# Substitutions in a minibinder against a hemerythrin-like domain

The surface covered by the binder was a mostly helical patch on a hemerythrin-like domain-containing protein from Oceanospirillales. It combined methionine, valine and phenylalanine side chains with a pair of loop prolines, alongside threonines and other polar residues. The binder, a 65-residue miniprotein, lay across this patch with two helices. All structures and outcomes described here were computed, and none was tested by experiment.

Target sequence: MANQLNPSVIPQVALDFMNEDHGEAVELVNQLLIAIESDSSTKVSELLKAFFEHNQEHFAREEEQMIRVNFPPYSCHKGEHERVLEEMKTVISEWEASEDRSALQSYLTDTVANWLVNHISTMDTVTAMFVRQHS

Starting binder sequence: QSKEELEEDLARLKRNKKRLKKMLKKAKKKKKKDGGDDDPMIKLFEAFLKITKALIKEIEKKLKQ

Predicted starting complex, target first:
Amino acid sequence: MANQLNPSVIPQVALDFMNEDHGEAVELVNQLLIAIESDSSTKVSELLKAFFEHNQEHFAREEEQMIRVNFPPYSCHKGEHERVLEEMKTVISEWEASEDRSALQSYLTDTVANWLVNHISTMDTVTAMFVRQHS
Amino acid sequence: QSKEELEEDLARLKRNKKRLKKMLKKAKKKKKKDGGDDDPMIKLFEAFLKITKALIKEIEKKLKQ
């Protein structure tokens, strides 16, 4: 059975759009985990691109808010977003070259899952609160 | 913003502060064990901890008013 991320481990933050975007990210991860086990490599590739694009758009929405309110650690937060997107690009490139399902599954269940929980419960929580208090 | 919303925000920030302190402690322990220089996560967690503390003070002040 595919390992599924439990949406309830993702903490809710003070801004609704961020909670919606985080929920979609979890949903895409779970679709990927299913596709790895029961679908073609084409479906995995399609979902990986959708996952990358979703996160890119989500990060841009957060960064826009951080700029609007002059969020002091904006550079640190944006830098982490850039690091994560570059990591995803590397994983997508490796998938396209090798179609290594085990490596991709580990990335999703370990790296992505841990990053989502840690990033949302630390950086996004603070960012959302700062935006709410200074909007 | 209602008193109830401010109290909920304060509780959330206090939990976040605790989590940031734990992650910062873990990052510093790893640096010491590896004998290496700064982990960039240390500076990142320190920056976010500073803002969290400032937000807590802001909300506590609003609750006193």

Helix 1 of the binder ran along the target from N118 to R132. Helix 2 covered target F71, P72, P73, C76 and H77, together with the stretch from M123 to Q133. Each variant was compared with the template, meaning the best design up to that point. All substitutions were in the binder, and target residues are identified as such.

## Variant 1: M23N/L44F/E58Y

M23N/L44F/E58Y was strongly disfavored by the calculation. In helix 1, M23 had rested against target N118, which N23 only grazed. In helix 2, F44 kept the contacts with target C76 and M123 and added E80. Y58 settled against target Q133, while binder L55, I59 and K62 all lost contact with that residue. The tyrosine may have displaced them, although its effect was not isolated.

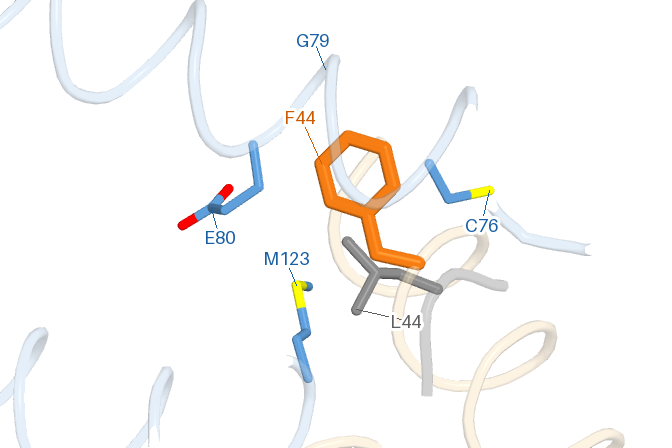
L44F is shown with the old side chain in gray, the new one in orange, and target C76, G79, E80 and M123 in blue. Here and below, any dashes link polar atoms that lie close in one sampled model; the discussion ignores those that don't recur across predictions.

## Variant 2: R12I/L20D/F48M

The modelled interface deteriorated with R12I/L20D/F48M. F48, in helix 2, had spanned target F71, P73, H77, M123 and V126, whereas methionine reached only M123 and V126. In helix 1, D20 lost the leucine's contact with target T122, and position 12 shifted from target T125 to M129. Binder N16 and R19 also lost contacts, suggesting a looser fit along both helices.

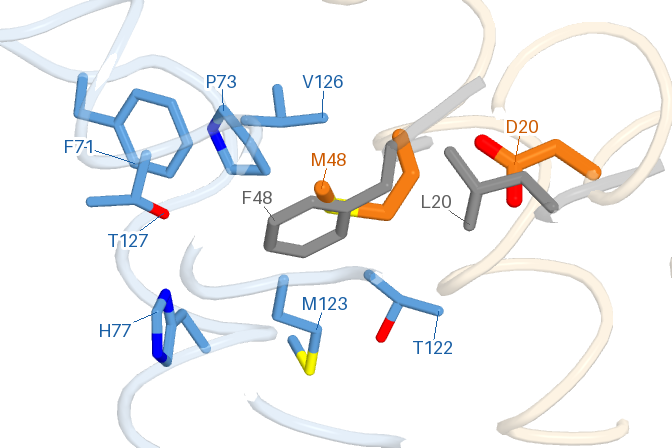
F48M and L20D are shown with target F71, P73, H77, T122, M123 and V126.

## Variant 3: D9P

D9P made the design far less likely to bind, by the model. D9 had lain against target M129 and formed a salt bridge with target R132, but the variant could not be placed reliably on the target. Proline removes the charge and lacks the backbone NH needed for helical hydrogen bonding, so either effect on helix 1 may have mattered.

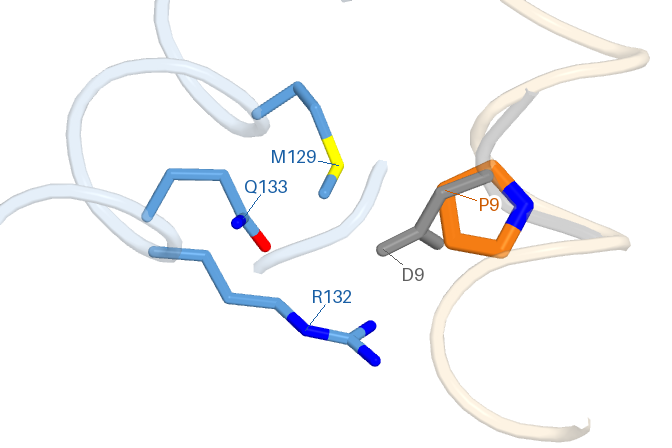
D9P is shown beside target M129, R132 and Q133.

## Variant 4: L44T

L44T was computed to be favorable, and this variant became the template. Threonine met target C76 and M123 just as leucine had, so the contacts did not explain the gain. A smaller, more polar side chain may have suited this position near target E80.

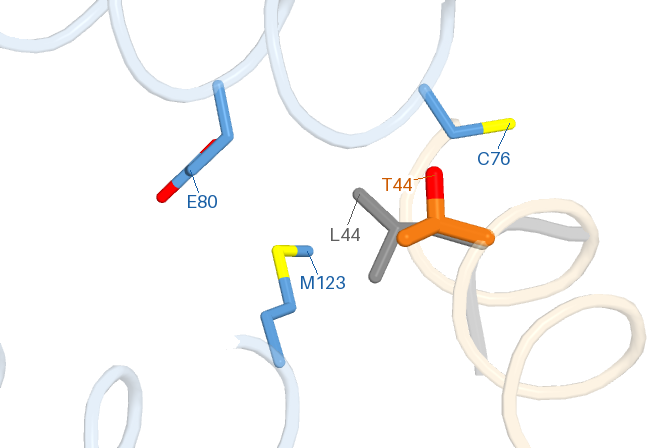
L44T is shown with target C76, E80 and M123.

## Variant 5: R12H/A47V/F48V/L55I

With R12H/A47V/F48V/L55I, the modelled interface deteriorated sharply. V47 made firmer contact with target P73, but V48 retained only target V126 from the broad footprint of phenylalanine. H12 lacked the arginine's hydrogen bond to the backbone of target Q12, and I55 no longer reached target Q133. Removal of the aromatic ring was a plausible contributor among these changes.

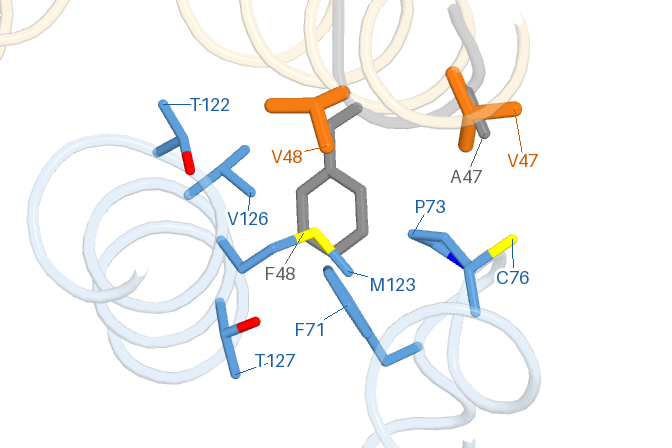
F48V and A47V are shown with target residues including F71, P73, M123 and V126.

## Variant 6: L13Y/R19I/L20R/K62R

The calculation strongly disfavored L13Y/R19I/L20R/K62R. Y13 and R20 stayed against target M129 and T122, respectively. I19, however, lost the arginine's hydrogen bond to target N118 and its packing with S121 and T122, and R62 did not reproduce the hydrogen bond to target Q133. Binder D9 and R12 also lost contacts, perhaps because the bulkier side chains at 13 and 20 unsettled helix 1.

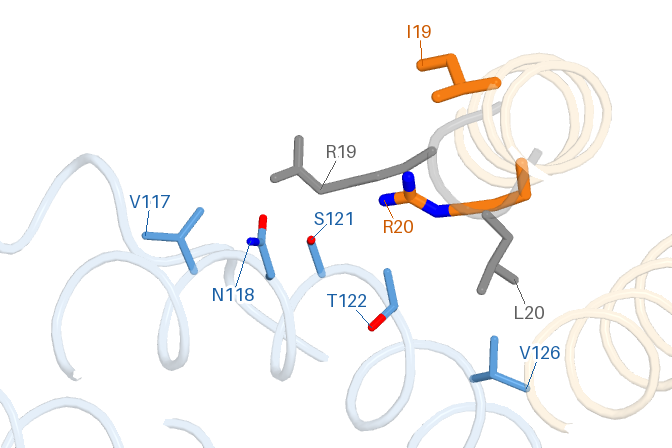
L20R and R19I are shown near target N118, S121 and T122.

## Variant 7: D9I/M41N/K62A

D9I/M41N/K62A was computed to be highly unfavorable. In the template, D9 paired with target R132, M41 in helix 2 touched target M123, and K62 hydrogen-bonded to target Q133. The new side chains were chemically ill suited to those roles, but no dependable arrangement of the complex emerged, so their separate effects remained unknown.

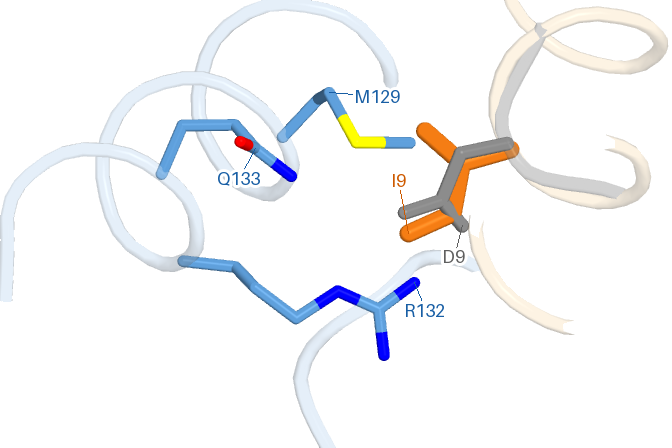
D9I is shown with target M129, R132 and Q133, with the variant laid onto the earlier design's pose.

## Variant 8: L20I/M23N/K31A/I51Q

The modelled interface improved with L20I/M23N/K31A/I51Q, and all four substitutions were carried forward. N23 replaced the methionine's packing against target N118 with a hydrogen bond, while binder R19 gave up its own bond to that residue. I20 stayed on target T122, which binder F45 now also reached. Q51 preserved the contacts with target P72, P73, V126 and F130, and position 31 remained off the interface. The pairing of asparagine amides may have helped, but M23N had formed no such bond in variant 1, so its role appeared to depend on context.

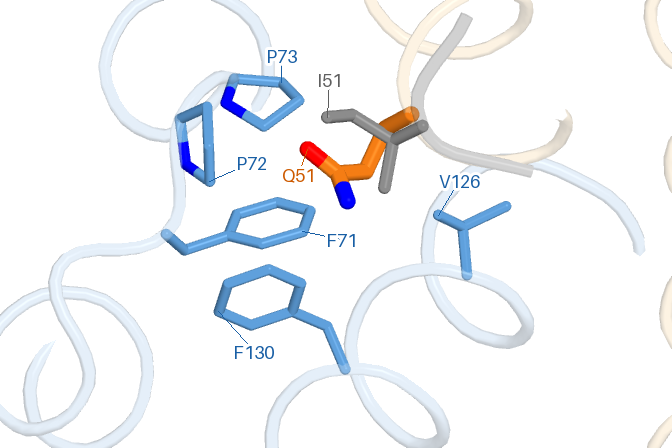
I51Q is shown with target F71, P72, P73, V126 and F130.

## Variant 9: L13K

By the model, the L13K variant was much less likely to bind. L13 had made a hydrophobic contact with target M129, and with lysine the binder's placement became uncertain. A charge was probably poorly tolerated against the methionine.

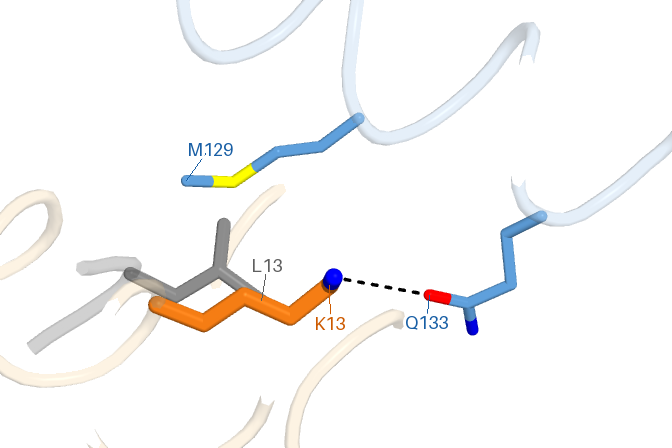
L13K is shown beside target M129 and Q133.

## Variant 10: K26E

K26E left the modelled interface essentially unchanged and was not retained. Neither side chain at this helix 1 position made lasting contact with the target, which probably explains why reversing the charge mattered little.

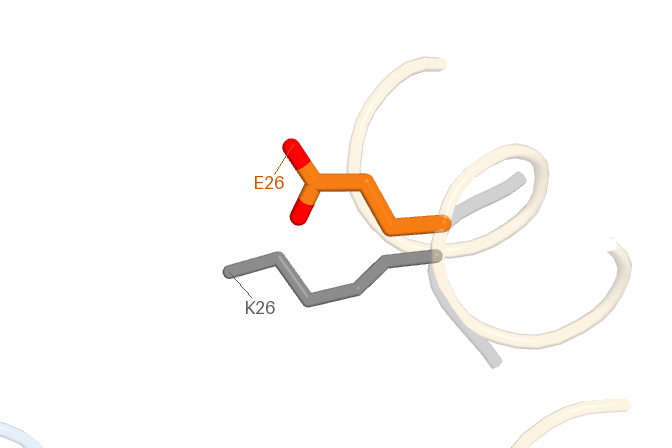
K26E is shown with no target residue close enough to be drawn.

## Variant 11: F48L

F48L was disfavored by the calculation. Leucine kept target P73, M123 and V126 but lost F71 and H77. This single substitution suggested that hydrophobicity alone was insufficient at position 48, and that the larger, flat ring was needed to reach the target's aromatic side chains.

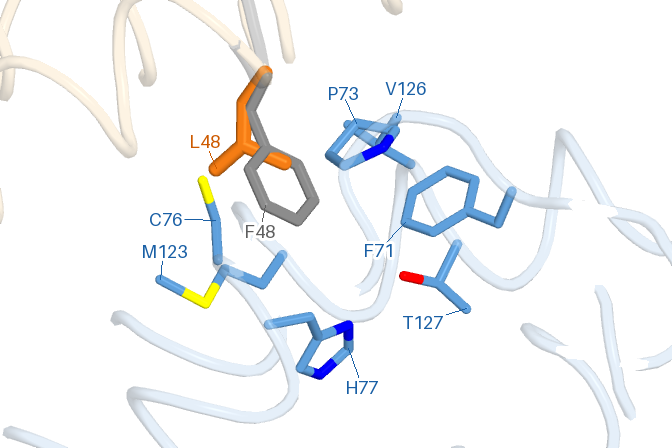
F48L is shown with target F71, P73, H77, M123 and V126.

## Variant 12: D34E

The calculation was about indifferent to D34E, and the template was kept. The substitution lengthened an acidic side chain in helix 1 that had no steady partner on the target before or after.

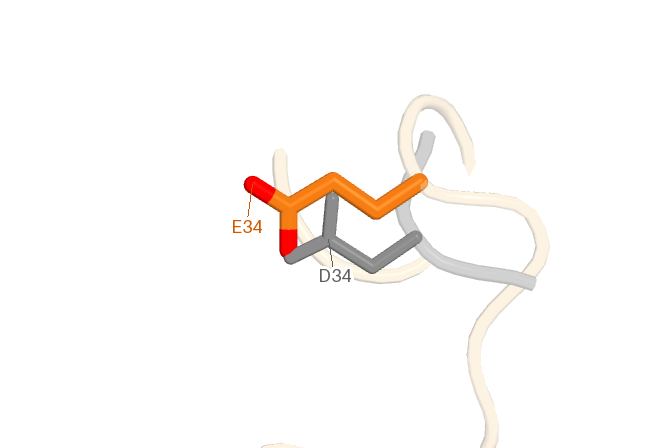
D34E is shown without target residues, none being near enough to draw.

## Variant 13: R12P/F48S/L55I/I59V

R12P/F48S/L55I/I59V caused a large deterioration of the modelled interface. The binder shifted, bringing I55 onto target F71, P72 and P73, while S48 only hydrogen-bonded to target T122 and touched M123. P12 and V59 lost contact with the target, and the D9 salt bridge and the hydrogen bonds from binder N16 disappeared. A proline within helix 1 and the loss of the ring at 48 may together have unseated the binder.

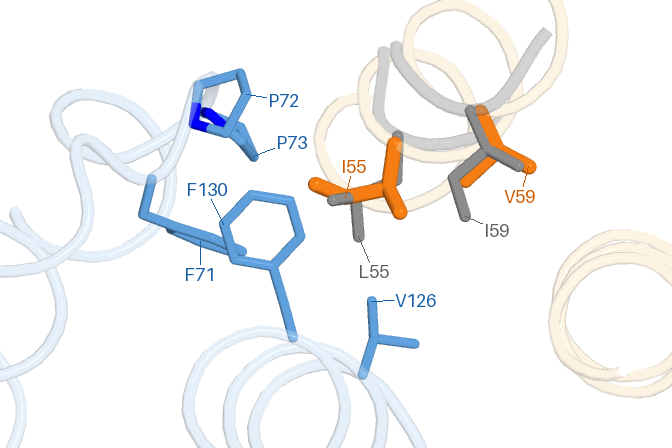
L55I and I59V are shown with target F71, P72, P73, V126 and F130, with the old binder laid onto the new pose.

## Variant 14: R12E/N16A/T52V

The R12E/N16A/T52V variant was more likely to bind, by the model, and became the template. E12 kept the contact with target T125 while removing a positive charge close to target R132. A16 also stayed on target T125 but gave up hydrogen bonds to the backbone of target S121 and T122, and binder R19 took over the bond to S121. In helix 2, V52 fitted against target V126, which the similarly shaped but polar threonine had only brushed. Reduced repulsion, alanine's helical preference and added hydrophobic contact could each have contributed.

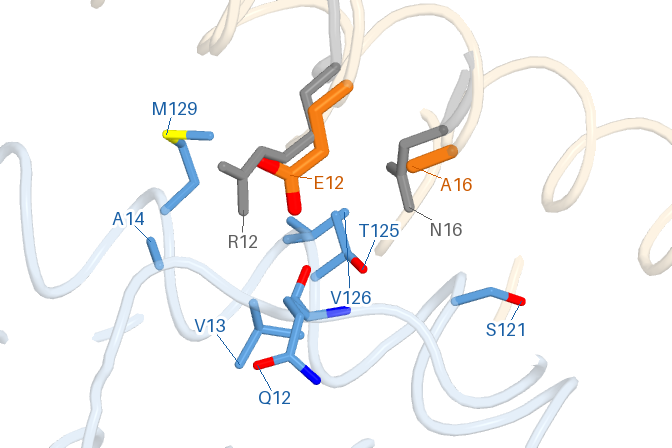
R12E and N16A are shown with target residues including Q12, S121, T125 and M129.

## Variant 15: P40V

P40V was computed to be roughly neutral and was not adopted. Neither proline nor valine at this helix 2 position engaged the target consistently.

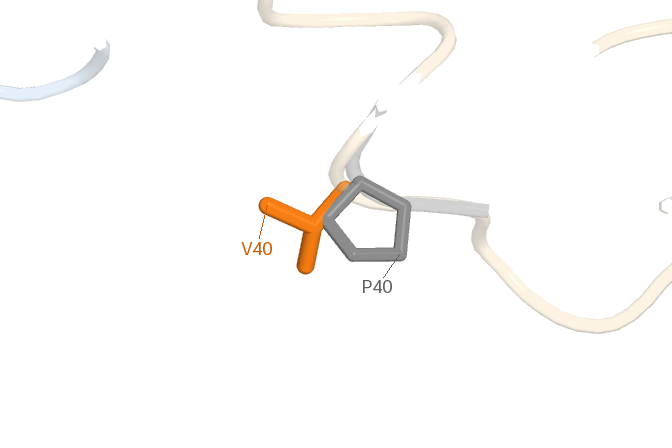
P40V is shown with no target residue within drawing range.

## Variant 16: Q51I/L55Y/I59T

Q51I/L55Y/I59T was computed to be unfavorable. The restored I51 missed target F130, Y55 kept target F130 but lost M129, and T59 no longer reached target Q133. Binder E12 gained contact with target M129, but binder Q1 and K62 lost their hydrogen bonds to target Q133. The C-terminal part of helix 2 appeared to fit less closely.

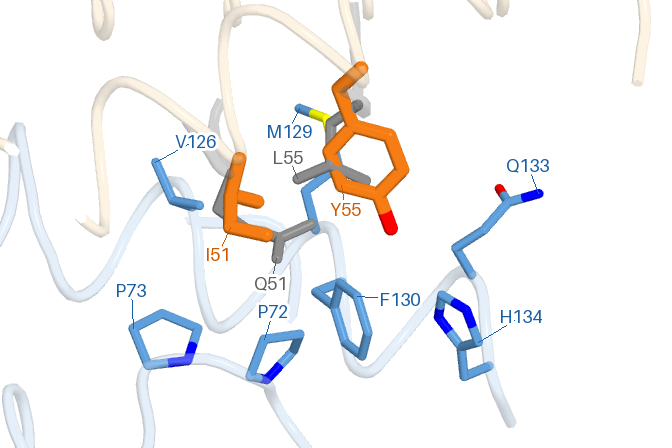
Q51I and L55Y are shown with target P72, P73, V126, M129, F130 and Q133.

## Variant 17: D9N/R19L/N23F/V52I

D9N/R19L/N23F/V52I was heavily disfavored by the calculation. Neutral N9 hydrogen-bonded to target Q133 but lacked the salt bridge to target R132. L19 and F23 could not supply the side-chain hydrogen bonds to target S121 and N118, respectively. I52 remained on target V126, while binder F48 exchanged target H77 for C76, and binder A16 and T44 lost some packing. The combined loss of polar interactions was a likely cause.

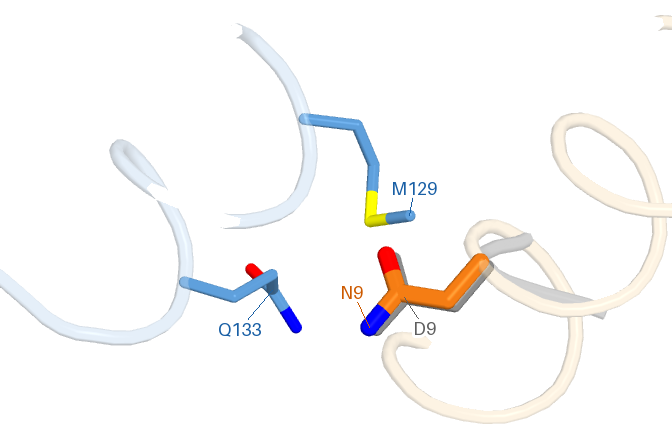
D9N is shown with target M129 and Q133, with the old binder laid onto the new pose.

## Variant 18: K26E

Repeated on the newer template, K26E made no appreciable difference to the calculation and was not kept. As before, neither lysine nor glutamate held a contact with the target.

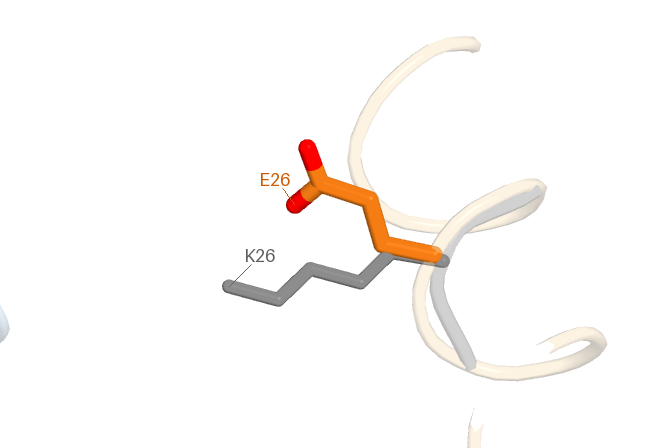
K26E is shown alone, as no target residue lies close enough to be drawn.

## Final design

The best design was variant 14, which differed from the start by R12E/N16A/L20I/M23N/K31A/L44T/I51Q/T52V. By the model, it was far more likely to bind than the starting design, and its interface was predicted with confidence.

Final binder sequence: QSKEELEEDLAELKRAKKRIKKNLKKAKKKAKKDGGDDDPMIKTFEAFLKQVKALIKEIEKKLKQ

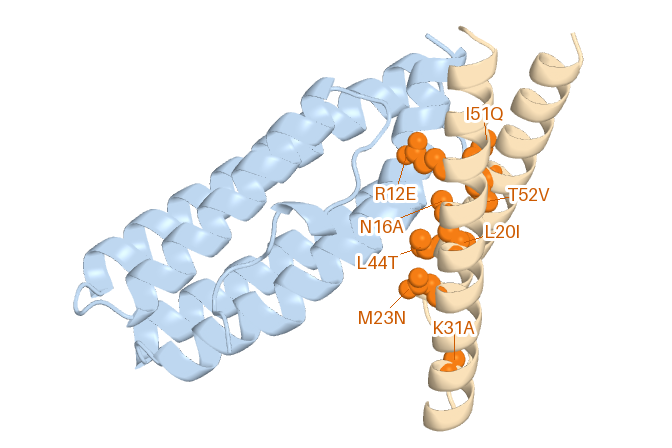
The whole final complex is shown with the target in pale blue, the binder in pale orange, and side chains that differ from the start as orange spheres.

## What the predictions favored at this surface

The clearest preferences came from single substitutions. The predictions favored phenylalanine at binder position 48, spanning target F71, P73, H77, M123 and V126, and leucine at 13 against target M129. They also preferred threonine to leucine at 44. Aspartate at 9 paired with target R132, and every variant that replaced it was strongly disfavored, although only proline was tested alone.

The remaining preferences rested on combined substitutions and were less certain. On helix 1, the favored design had glutamate at 12 in place of a positive charge near target R132, alanine at 16, and an aliphatic residue at 20 against target T122. Binder R19 and N23 supplied hydrogen bonds to target S121 and N118. On helix 2, Q51, V52 and L55 covered the hydrophobic surface around target V126 and F130, while binder I59 and K62 met target Q133. Changes at the noncontacting positions 26, 34 and 40 had little computed effect.

The predictions argued against smaller side chains at 48, lysine at 13 and proline within helix 1, and, more tentatively, against nonpolar replacements for the binder residues that paired with target S121, R132 and Q133.